A binder for this site on a Pasteurellaceae VOC family protein faces a mixed chemical problem: hydrophobic side chains lie among acidic and other polar groups, and covering the former risks cutting the latter off from water. The candidate is a nanobody, with residues numbered sequentially along each chain rather than by an antibody scheme. All structures and binding changes here are computed, not measured in a laboratory.

Target: MTNLTQAHPLFADQTALQLQFSGFERQILQLAQVIGFTLADLMIDHAAIRVNSAAQGRIWLEALLKCGRILSDNIVNGRPIYLLLLDQPLLLAGQAVSIVELPMPKKKHYPQEGWEHIEIVFPFLAKESPNEWLERVIRQFSLNKNRLLEVKVDEPKVKGERLCNISVAIRLINNTQNNACIKLHPHHIIDVVQSERQ

Starting nanobody: QLQLVESGGGLVQAGGSLRLSCTASGSVFYQGWFRQGPGKEREFVAYILVGSGFIYYADSVKGRFTISRDNAKNTLYLQMNSLKSEDTAVYYCAALDRRTGYPLVWGKGTRVTVSS

Predicted structure:
Amino acid sequence: MTNLTQAHPLFADQTALQLQFSGFERQILQLAQVIGFTLADLMIDHAAIRVNSAAQGRIWLEALLKCGRILSDNIVNGRPIYLLLLDQPLLLAGQAVSIVELPMPKKKHYPQEGWEHIEIVFPFLAKESPNEWLERVIRQFSLNKNRLLEVKVDEPKVKGERLCNISVAIRLINNTQNNACIKLHPHHIIDVVQSERQ
Amino acid sequence: QLQLVESGGGLVQAGGSLRLSCTASGSVFYQGWFRQGPGKEREFVAYILVGSGFIYYADSVKGRFTISRDNAKNTLYLQMNSLKSEDTAVYYCAALDRRTGYPLVWGKGTRVTVSS
């Protein structure tokens, strides 16, 4: 367990924000345990914030810009998805997480606002296709045999993106106390962003 | 199985310099440095994404430490300048094996002691 009393500039000494992040970390650790992840063996490349309103999105963006900078603001489905590189990393499950994703809202309403998911790099093997990668992820973690899990596969397409970053999103099925998500994808998000438009 | 071997630790006076090395036994996707001081939890120092060359530093070492890599030798370096007593720690190398993608592998560490 990380040091829950350690402040980060993003929280600006607000106890509520610190508690929200600690709660998210507990949700991720619970989910990881149900999946059978040893998070210390896995590389987290970023954490993501969900917002259901533009006002909340702006509040988060302003806070993040005080302690980081924008790496990317690509338009996806009619709104920006911000990626921010923090000046100081967040400590999450004993790992330094340097990147925060902040998608501005669309019509979908998310049941958990604020910190909502982490993404883990699980690289392609040599000459592995996206479908073979997907099958390996499912087999490696027995995802198809775990009745406590909901698993969703996405292959997002971003203008100018040159890398296939298929993803597997995992959450607890029908659990109102934990709506957090862990996603796996084959490329580090920095590498994806840098592959855009040579 | 990927293995990591650190070297270059030792005793140095405050204000001095040391260079740490971490040689990987095979191809890696990610390679980084962490450290654990006496009575403290392990903390991040710096990392590199090998493909893109992207480098990230912890604020506590930015401007004093420089990370670099010799790709032909699969060796990551940490040049540590302007050392402070707070830099006293065991320095660990970590890497993600490019061929297997799992798990993240750690070296045994190399001890750095900065005397006042």
């Amino acid at each position: 367990m990380t040091n829950l009393t350690q402040a980060h500039p993003l929280f600006a000494d607000q106890t509520a924000l610190q508690l929200q992040f600690s709660g998210f970390e507990r949700q991720i650790l619970q989910l990881a345990q149900v999946i059978g992840f040893t998070l210390a063996d896995l590389m987290i490349d970023h954490a993501a914030i969900r917002v259901n309103s533009a006002a909340q999105g702006r509040i988060w963006l302003e806070a993040l810009l005080k302690c980081g900078r924008i790496l990317s603001d690509n338009i996806v489905n009619g709104r920006p998805i911000y990626l921010l590189l923090l000046d100081q990393p967040l400590l999450l499950a004993g790992q330094a997480v340097s990147i925060v994703e902040l998608p501005m809202p669309k019509k979908k309403h998310y049941p958990q606002e604020g910190w909502e998911h982490i993404e883990i790099v699980f690289p392609f093997l040599a000459k592995e296709s996206p479908n073979e990668w997907l099958e390996r992820v499912i087999r490696q973690f027995s995802l198809n045999k775990n009745r406590l899990l909901e698993v969703k596969v996405d292959e997002p397409k971003v203008k100018g993106e040159r890398l296939c970053n298929i993803s597997v999103a995992i959450r607890l099925i029908n659990n109102t106390q934990n709506n957090a998500c862990i996603k796996l994808h084959p490329h580090h998000i920095i590498d994806v962003v840098q592959s855009e438009r040579q | 199985q990927l293995q990591l071997v650190e070297s270059g630790g030792g005793l140095v006076q405050a204000g001095g310099s040391l260079r740490l090395s971490c040689t990987a036994s095979g191809s890696v996707f990610y390679q980084g440095w962490f450290r654990q001081g006496p009575g403290k939890e392990r903390e991040f120092v710096a990392y590199i994404l090998v493909g893109s060359g992207f480098i990230y530093y912890a604020d506590s070492v930015k401007g004093r430490f420089t990370i670099s890599r010799d790709n032909a030798k699969n060796t990551l370096y940490l040049q540590m300048n302007s050392l402070k007593s707070e830099d006293t720690a065991v320095y660990y190398c970590a890497a993600l094996d490019r061929r297997t993608g799992y798990p993240l592998v750690w070296g045994k560490g190399t001890r750095v002691t900065v005397s006042s």

Mutations are always in the nanobody, and each round is built on and compared with the running best.

## Round 1

Leu104 rests against target Asp41, and their backbones share a hydrogen bond. Does Leu104Tyr improve complementarity at the interface?

Result: No, predicted binding worsens greatly, and no reliable pose emerges. Tyrosine could make the same backbone bond, so its bulky ring is the likelier problem.

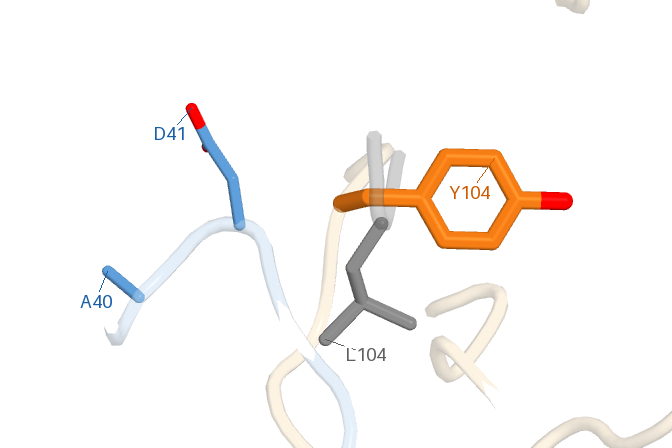
Leu104Tyr overlaid on the earlier pose near target Ala40 and Asp41, with the old side chain gray, the new one orange and target residues blue. In every panel, a dashed line is a polar contact in that particular model; the text follows the consensus of the predictions, so the two can differ.

## Round 2

Ser52 hydrogen-bonds to target Asp191. After Ser52His, does binding go down?

Result: Yes, it is predicted to fall sharply. The nanobody's placement becomes uncertain, perhaps because an imidazole cannot fit where the small hydroxyl meets the carboxylate.

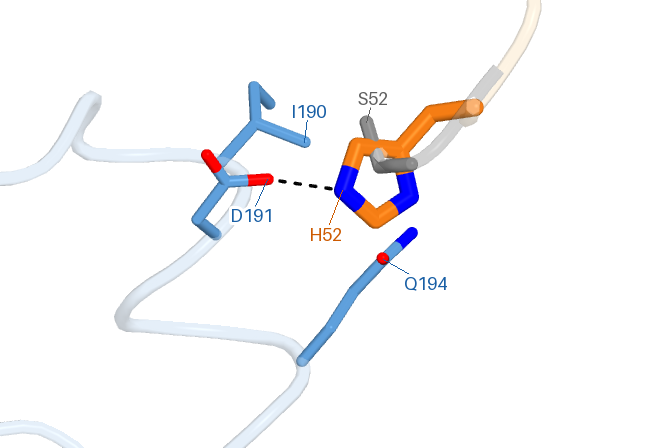
Ser52His with target Ile190, Asp191 and Gln194.

## Round 3

Phe54 lies against target Leu85 and Ile190, while binder Ile55 and Asp97 make no lasting contact. Is Phe54Tyr/Ile55Thr/Asp97Ser neutral for binding?

Result: No, it is predicted to be detrimental, with no dependable pose. A hydroxyl may be unwelcome between two hydrocarbon side chains, but the three effects cannot be separated.

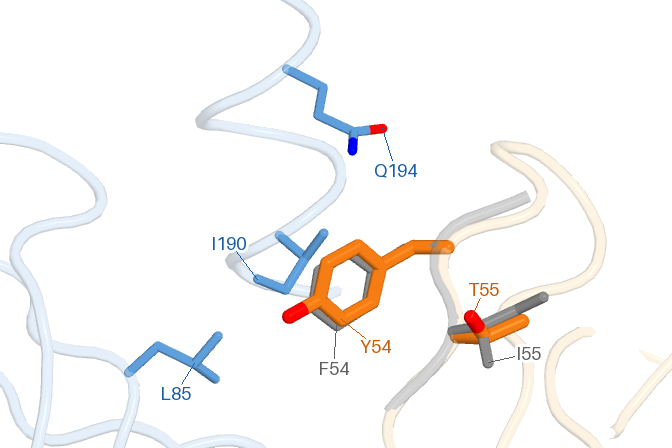
Phe54Tyr and Ile55Thr with target Leu85, Ile190 and Gln194.

## Round 4

Arg99 only grazes target Leu125. Would you rate Arg99Thr as positive, negative or null for affinity?

Result: Positive, by prediction, and this becomes the running best. Thr99 also just grazes that leucine, while binder Tyr56 gains packing against target Leu86. The local contacts do not explain the improvement.

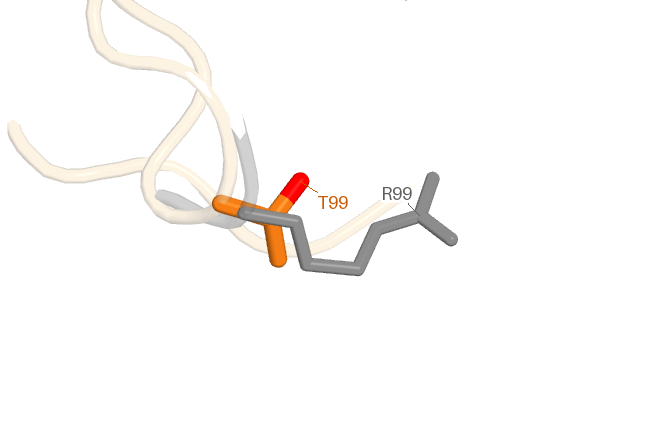
Arg99Thr, with no target residue near enough to draw.

## Round 5

Phe29 touches target Met43, Val121 and His188, Phe54 meets target Leu85 and Ile190, and Thr99 brushes target Leu125. Does Phe29Trp/Phe54Tyr/Thr99Asp improve the fit?

Result: No, computed binding is far worse, and the pose is unresolved. Phe54Tyr is in its second losing set, although tryptophan's bulk or the new charge could also be responsible.

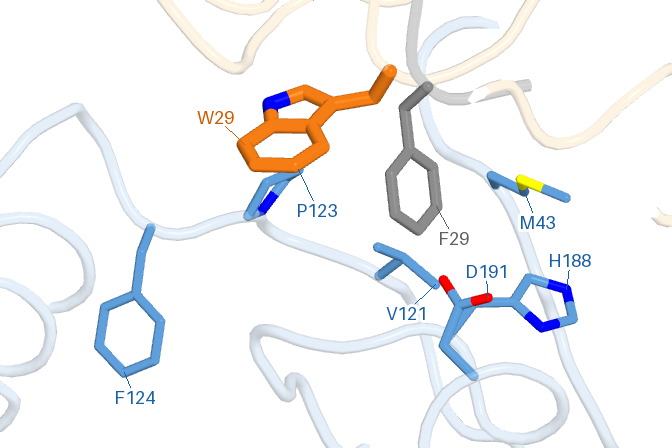
Phe29Trp with target Met43, Val121, His188 and Asp191.

## Round 6

Arg98 skims target Phe124, Tyr102 contacts target Asp41, Leu42 and Phe122, and Leu104 holds target Asp41. Does binding drop after Arg98Pro/Tyr102Phe/Leu104Phe?

Result: Yes, predicted binding drops. Pro98 skims target Phe124 and Leu125, and Phe102 meets target Phe122 and Gln140. Phe104 keeps the backbone bond but leans on target Met43, while binder Asp59 leaves target Asp87. Lost packing around target Asp41, or a loop stiffened by proline, may be the cost.

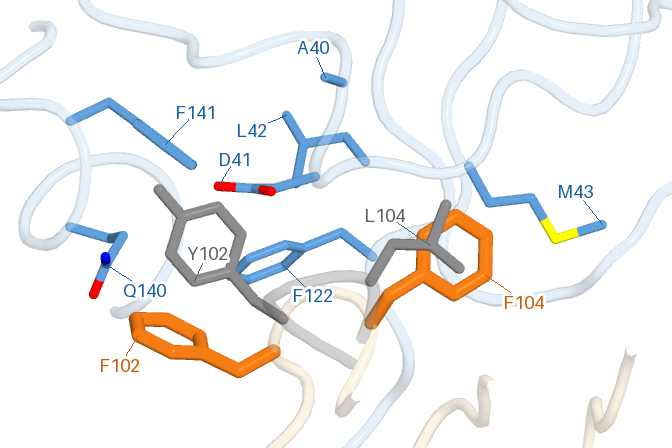
Tyr102Phe and Leu104Phe with target Asp41, Met43, Phe122 and Gln140.

## Round 7

Leu49 sits against target His188 and Ile190, and Leu104 against target Asp41. Tyr56 contacts target Leu85, Leu86, Pro89 and Ser98, hydrogen-bonding to the Leu86 backbone. Is Leu49Thr/Tyr56Phe/Leu104Val a neutral change?

Result: No, it is modelled as highly detrimental and yields no trustworthy pose. Shortening two leucines and removing a hydroxyl probably sacrifices both packing and hydrogen bonding.

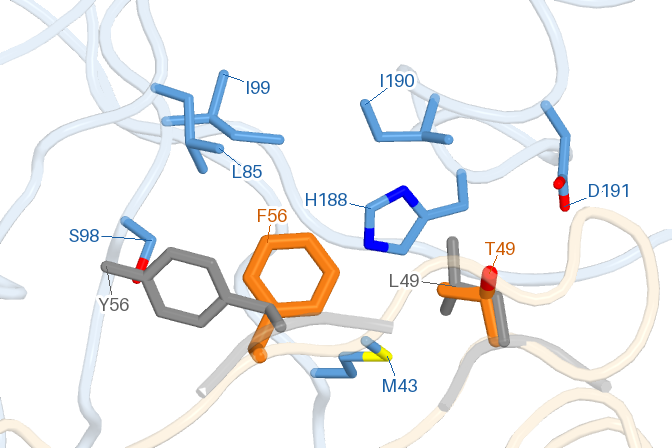
Tyr56Phe and Leu49Thr with target Leu85, Ser98, His188 and Ile190.

## Round 8

Tyr47 hydrogen-bonds to target Ser98. Is Tyr47Phe positive, negative or null for affinity?

Result: Negative, as computed. Phe47 hardly reaches the serine, and contacts shift elsewhere: binder Leu96 loses target Met43, for example, while binder Lys62 bonds to the target Asp87 backbone. Only a hydroxyl is removed, which suggests that its bond helps seat the nanobody.

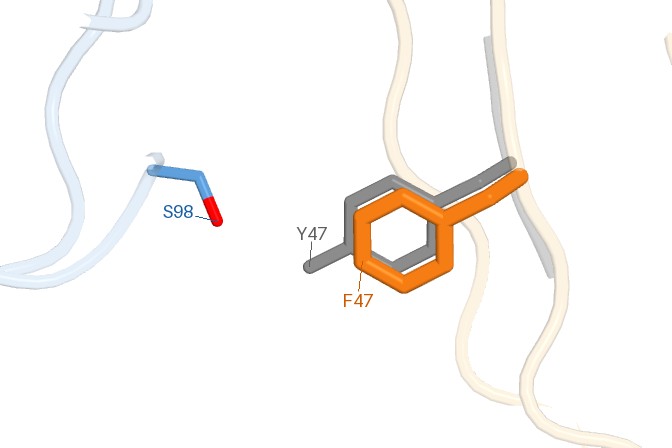
Tyr47Phe with target Ser98.

## Round 9

Leu49 contacts target His188 and Ile190, Thr100 brushes target Leu125 and Arg136, and Leu104 pairs with target Asp41. Does Leu49Ile/Thr100Ser/Leu104Phe improve complementarity?

Result: No, expected binding is much worse, with no settled pose to inspect. Altered branching at 49 or a ring at 104 may disturb packing, but neither is tested alone.

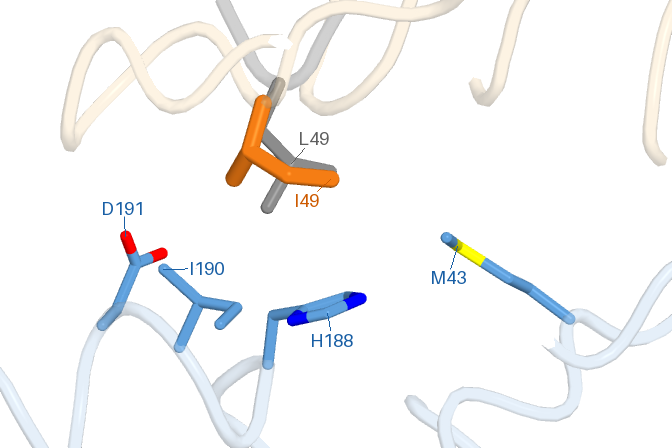
Leu49Ile with target Met43, His188, Ile190 and Asp191.

## Round 10

Phe29 nestles against target Met43, Val121 and His188. After Phe29Tyr, does binding go down?

Result: No, predicted binding goes up instead, and the mutation joins the running best. Tyr29 keeps target Val121 and His188, gives up Met43, and hydrogen-bonds to target Asp191 and the His188 backbone. Contacts also shift elsewhere, but the likely benefit is a hydroxyl that finds polar partners while the ring stays packed.

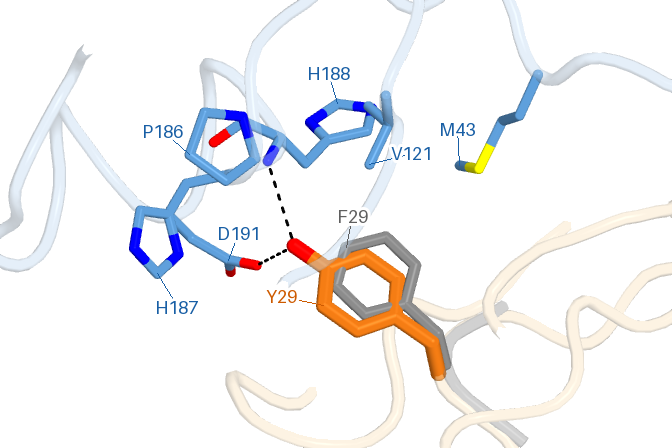
Phe29Tyr with target Met43, Val121, His188 and Asp191.

## Round 11

Arg98 still skims target Phe124. Tyr102 now contacts target Asp41, Leu42, Phe122 and Phe141, and Leu104 touches the first two. With binder Tyr29 in place, is Arg98Pro/Tyr102Phe/Leu104Phe neutral?

Result: No, it is predicted to be strongly detrimental. Pro98 stays peripheral, Phe102 keeps all but target Asp41, and Phe104 rests on target Leu42 and Met43. The backbone bond survives, yet both rings again lack packing against the aspartate. That loss or proline's rigidity may be to blame.

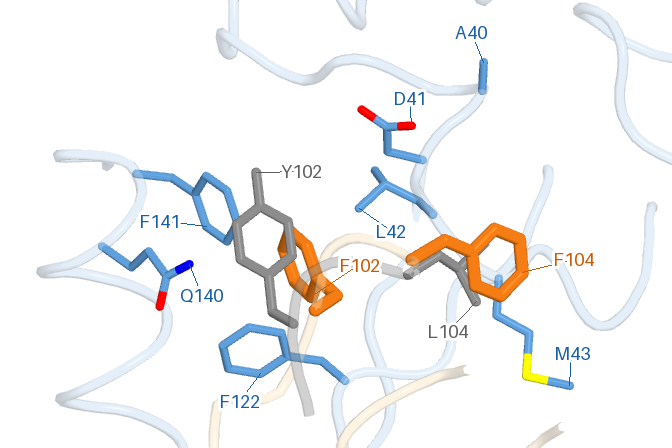
Tyr102Phe and Leu104Phe with target Asp41, Leu42, Met43, Phe122 and Phe141.

## Round 12

Gly51 and Asp97 have no stable target contacts, while Leu104 touches target Asp41 and Leu42. How would you rate Gly51Arg/Asp97Ser/Leu104Lys for affinity?

Result: Positive, by prediction, and all three are carried forward. Arg51 reaches target Leu163 and Asp191, Ser97 still has no steady partner, and Lys104 retains the packing and backbone bond with target Asp41. Positive charges beside two aspartates plausibly help, although no single mutation can be credited.

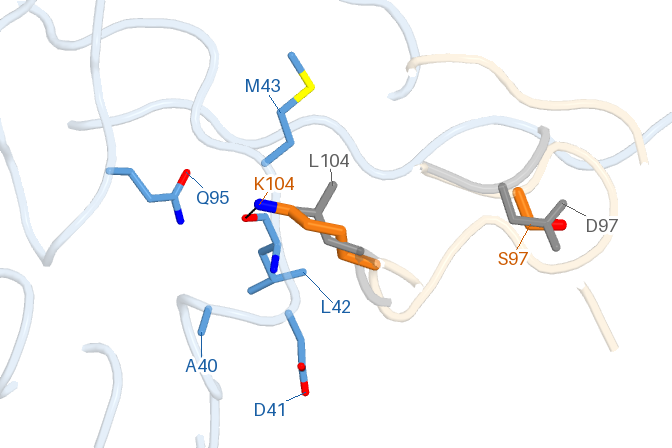
Leu104Lys and Asp97Ser with target Asp41, Leu42, Met43 and Gln95.

## Round 13

Thr99 grazes target Leu125, and Gly101 grazes target Pro123 and Leu125. Tyr102 lies among target Asp41, Leu42, Phe122, Gln140 and Phe141. Does Thr99Phe/Gly101Leu/Tyr102Asn improve the fit?

Result: No, modelled binding worsens greatly, leaving the pose in doubt. Asparagine probably cannot replace a ring in this largely hydrophobic patch, and the two larger residues may crowd the loop.

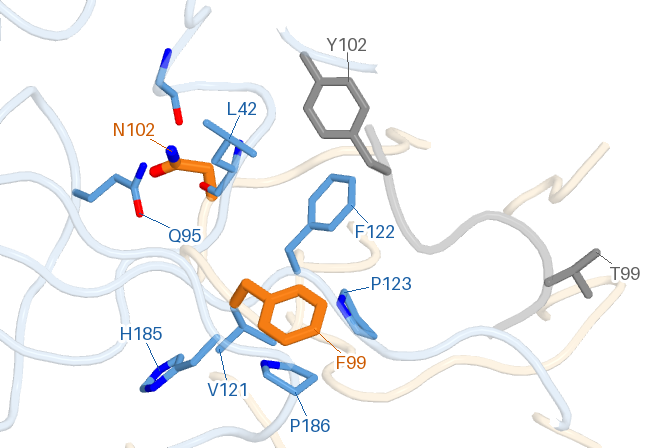
Tyr102Asn and Thr99Phe overlaid on the earlier pose, with target Leu42, Val121, Phe122 and Pro123.

## Round 14

Leu49 still presses against target His188 and Ile190. Does binding fall after Leu49Thr alone?

Result: Yes, it falls steeply in the prediction, and no convincing pose remains. Threonine is probably too short and polar to fill this space, so it could account for much of the loss in round 7.

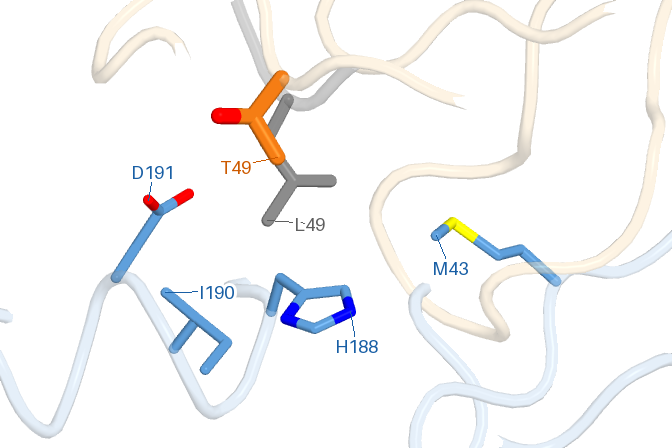
Leu49Thr overlaid on the earlier pose, with target Met43, His188, Ile190 and Asp191.

## Round 15

Arg98 lightly touches target Phe124, Leu125 and Ala126. Is Arg98Ala neutral as far as binding goes?

Result: Yes, it is predicted to be about neutral, so the running best keeps arginine. Ala98 brushes only target Phe124, suggesting that the long side chain contributes little.

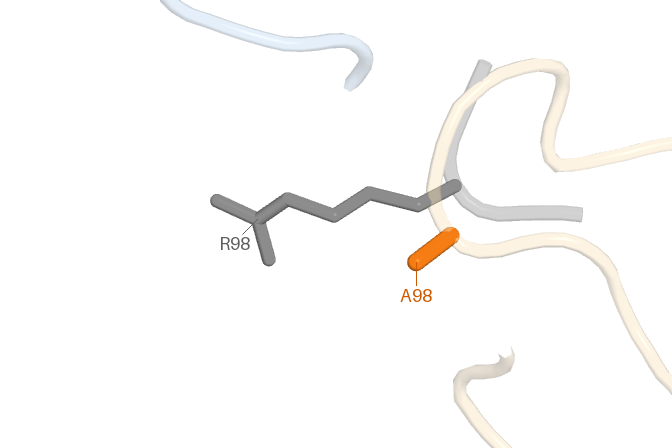
Arg98Ala, with no target residue near enough to draw.

## Round 16

Tyr56 contacts target Leu85, Pro89 and Ser98 and bonds to the target Leu86 backbone. Leu96 meets target Met43 and Pro123, and Pro103 meets target Asp41. Is Tyr56Phe/Leu96Asn/Pro103Ser positive, negative or null for affinity?

Result: Strongly negative, as computed. Phe56 loses the hydrogen bond and lies against target Leu85, Ser98, Ile99 and His188. Asn96 keeps only target Pro123, Ser103 scarcely reaches target Asp41, and binder Tyr47 loses its bond to target Ser98. These losses probably add up.

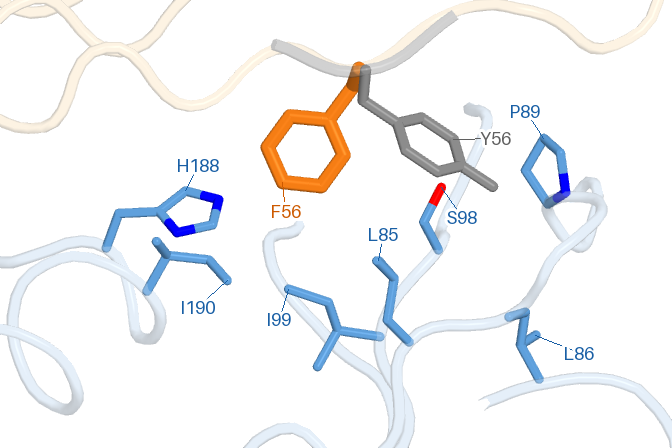
Tyr56Phe with target Leu85, Leu86, Pro89, Ser98, Ile99 and His188.

## Round 17

Tyr30 covers target Met43, and Leu49 covers target His188 and Ile190. Tyr56 spans target Leu85, Pro89 and Ser98 while bonding to the Leu86 backbone. Does Tyr30Arg/Leu49Ile/Tyr56Thr improve complementarity?

Result: No, predicted binding is far worse, with no clear pose. Losing two rings likely strips away packing, and threonine is probably too short to preserve the hydrogen bond.

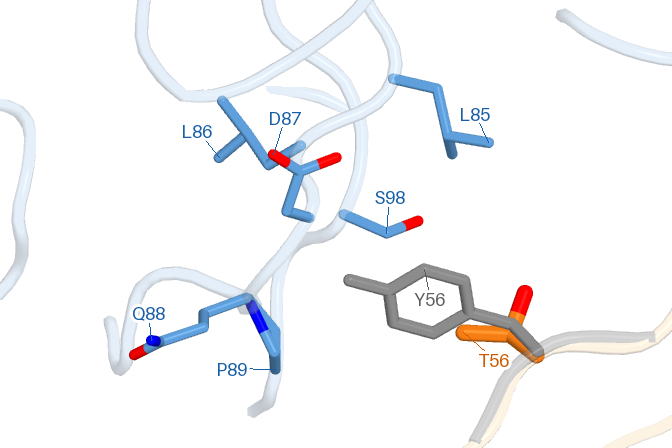
Tyr56Thr overlaid on the earlier pose, with target Leu85, Leu86, Pro89 and Ser98.

## Round 18

Ile55 has no steady target contact, Arg98 skims target Phe124, Leu125 and Ala126, and Tyr102 contacts target Asp41, Leu42, Phe122, Gln140 and Phe141. After Ile55Thr/Arg98Ala/Tyr102Phe, does binding go down?

Result: No, predicted binding rises, and all three enter the running best. Phe102 keeps every partner except target Asp41, Thr55 makes no lasting contact, and Ala98 stays peripheral. A plain ring may suit the hydrophobic patch, though its effect is not isolated. This points to Arg98Pro or Leu104Phe as the likelier trouble in rounds 6 and 11.

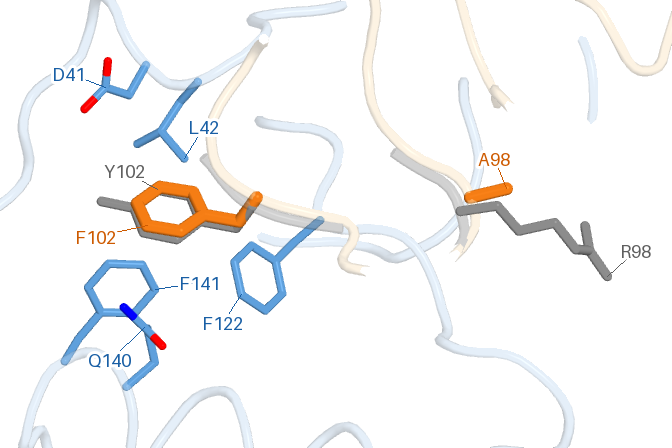
Tyr102Phe and Arg98Ala with target Asp41, Leu42, Phe122, Gln140 and Phe141.

## What the target wants

The overall best comes from round 18 and is predicted to bind far better than the start, with a confidently modelled interface. It carries Phe29Tyr/Gly51Arg/Ile55Thr/Asp97Ser/Arg98Ala/Arg99Thr/Tyr102Phe/Leu104Lys.

Final nanobody: QLQLVESGGGLVQAGGSLRLSCTASGSVYYQGWFRQGPGKEREFVAYILVRSGFTYYADSVKGRFTISRDNAKNTLYLQMNSLKSEDTAVYYCAALSATTGFPKVWGKGTRVTVSS

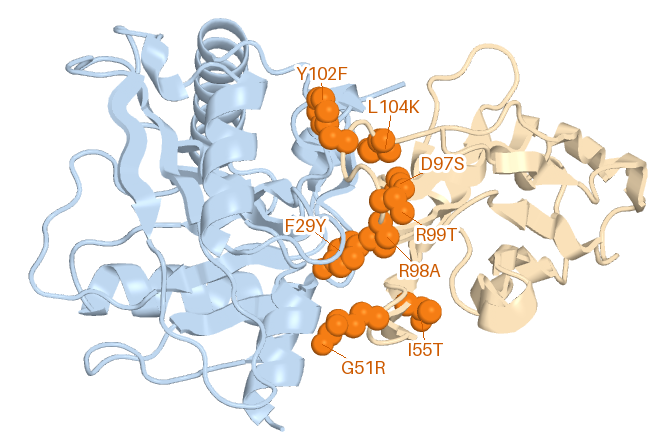
The final complex, with the target pale blue, the binder pale orange and side chains that differ from the start as orange spheres.

The predictions favor hydrophobic packing secured by well-placed hydroxyls. Single mutations give the firmest evidence: Tyr29 for target His188 and Asp191, a small Ser52 for target Asp191, Tyr47 for target Ser98, and Leu49 against target His188 and Ile190.

Combined mutations suggest keeping Phe54 against target Leu85 and Ile190, Tyr56 bonded to the target Leu86 backbone, and an aromatic ring at binder position 102 beside target Leu42, Phe122 and Phe141. Binder Tyr30, Leu96 and Pro103 supply further packing, while Arg51 and Lys104 place positive charge near target aspartates. Binder positions 55 and 97 to 99 make little contact and accept smaller residues.

The predictions disfavor histidine at binder position 52, threonine at 49, rings at 104 and removal of the Tyr47 hydroxyl. Less certainly, they argue against tyrosine at 54, isoleucine at 49, proline at 98 and replacing Tyr56. A hydroxyl appears to earn its place where the target offers it a hydrogen-bonding partner.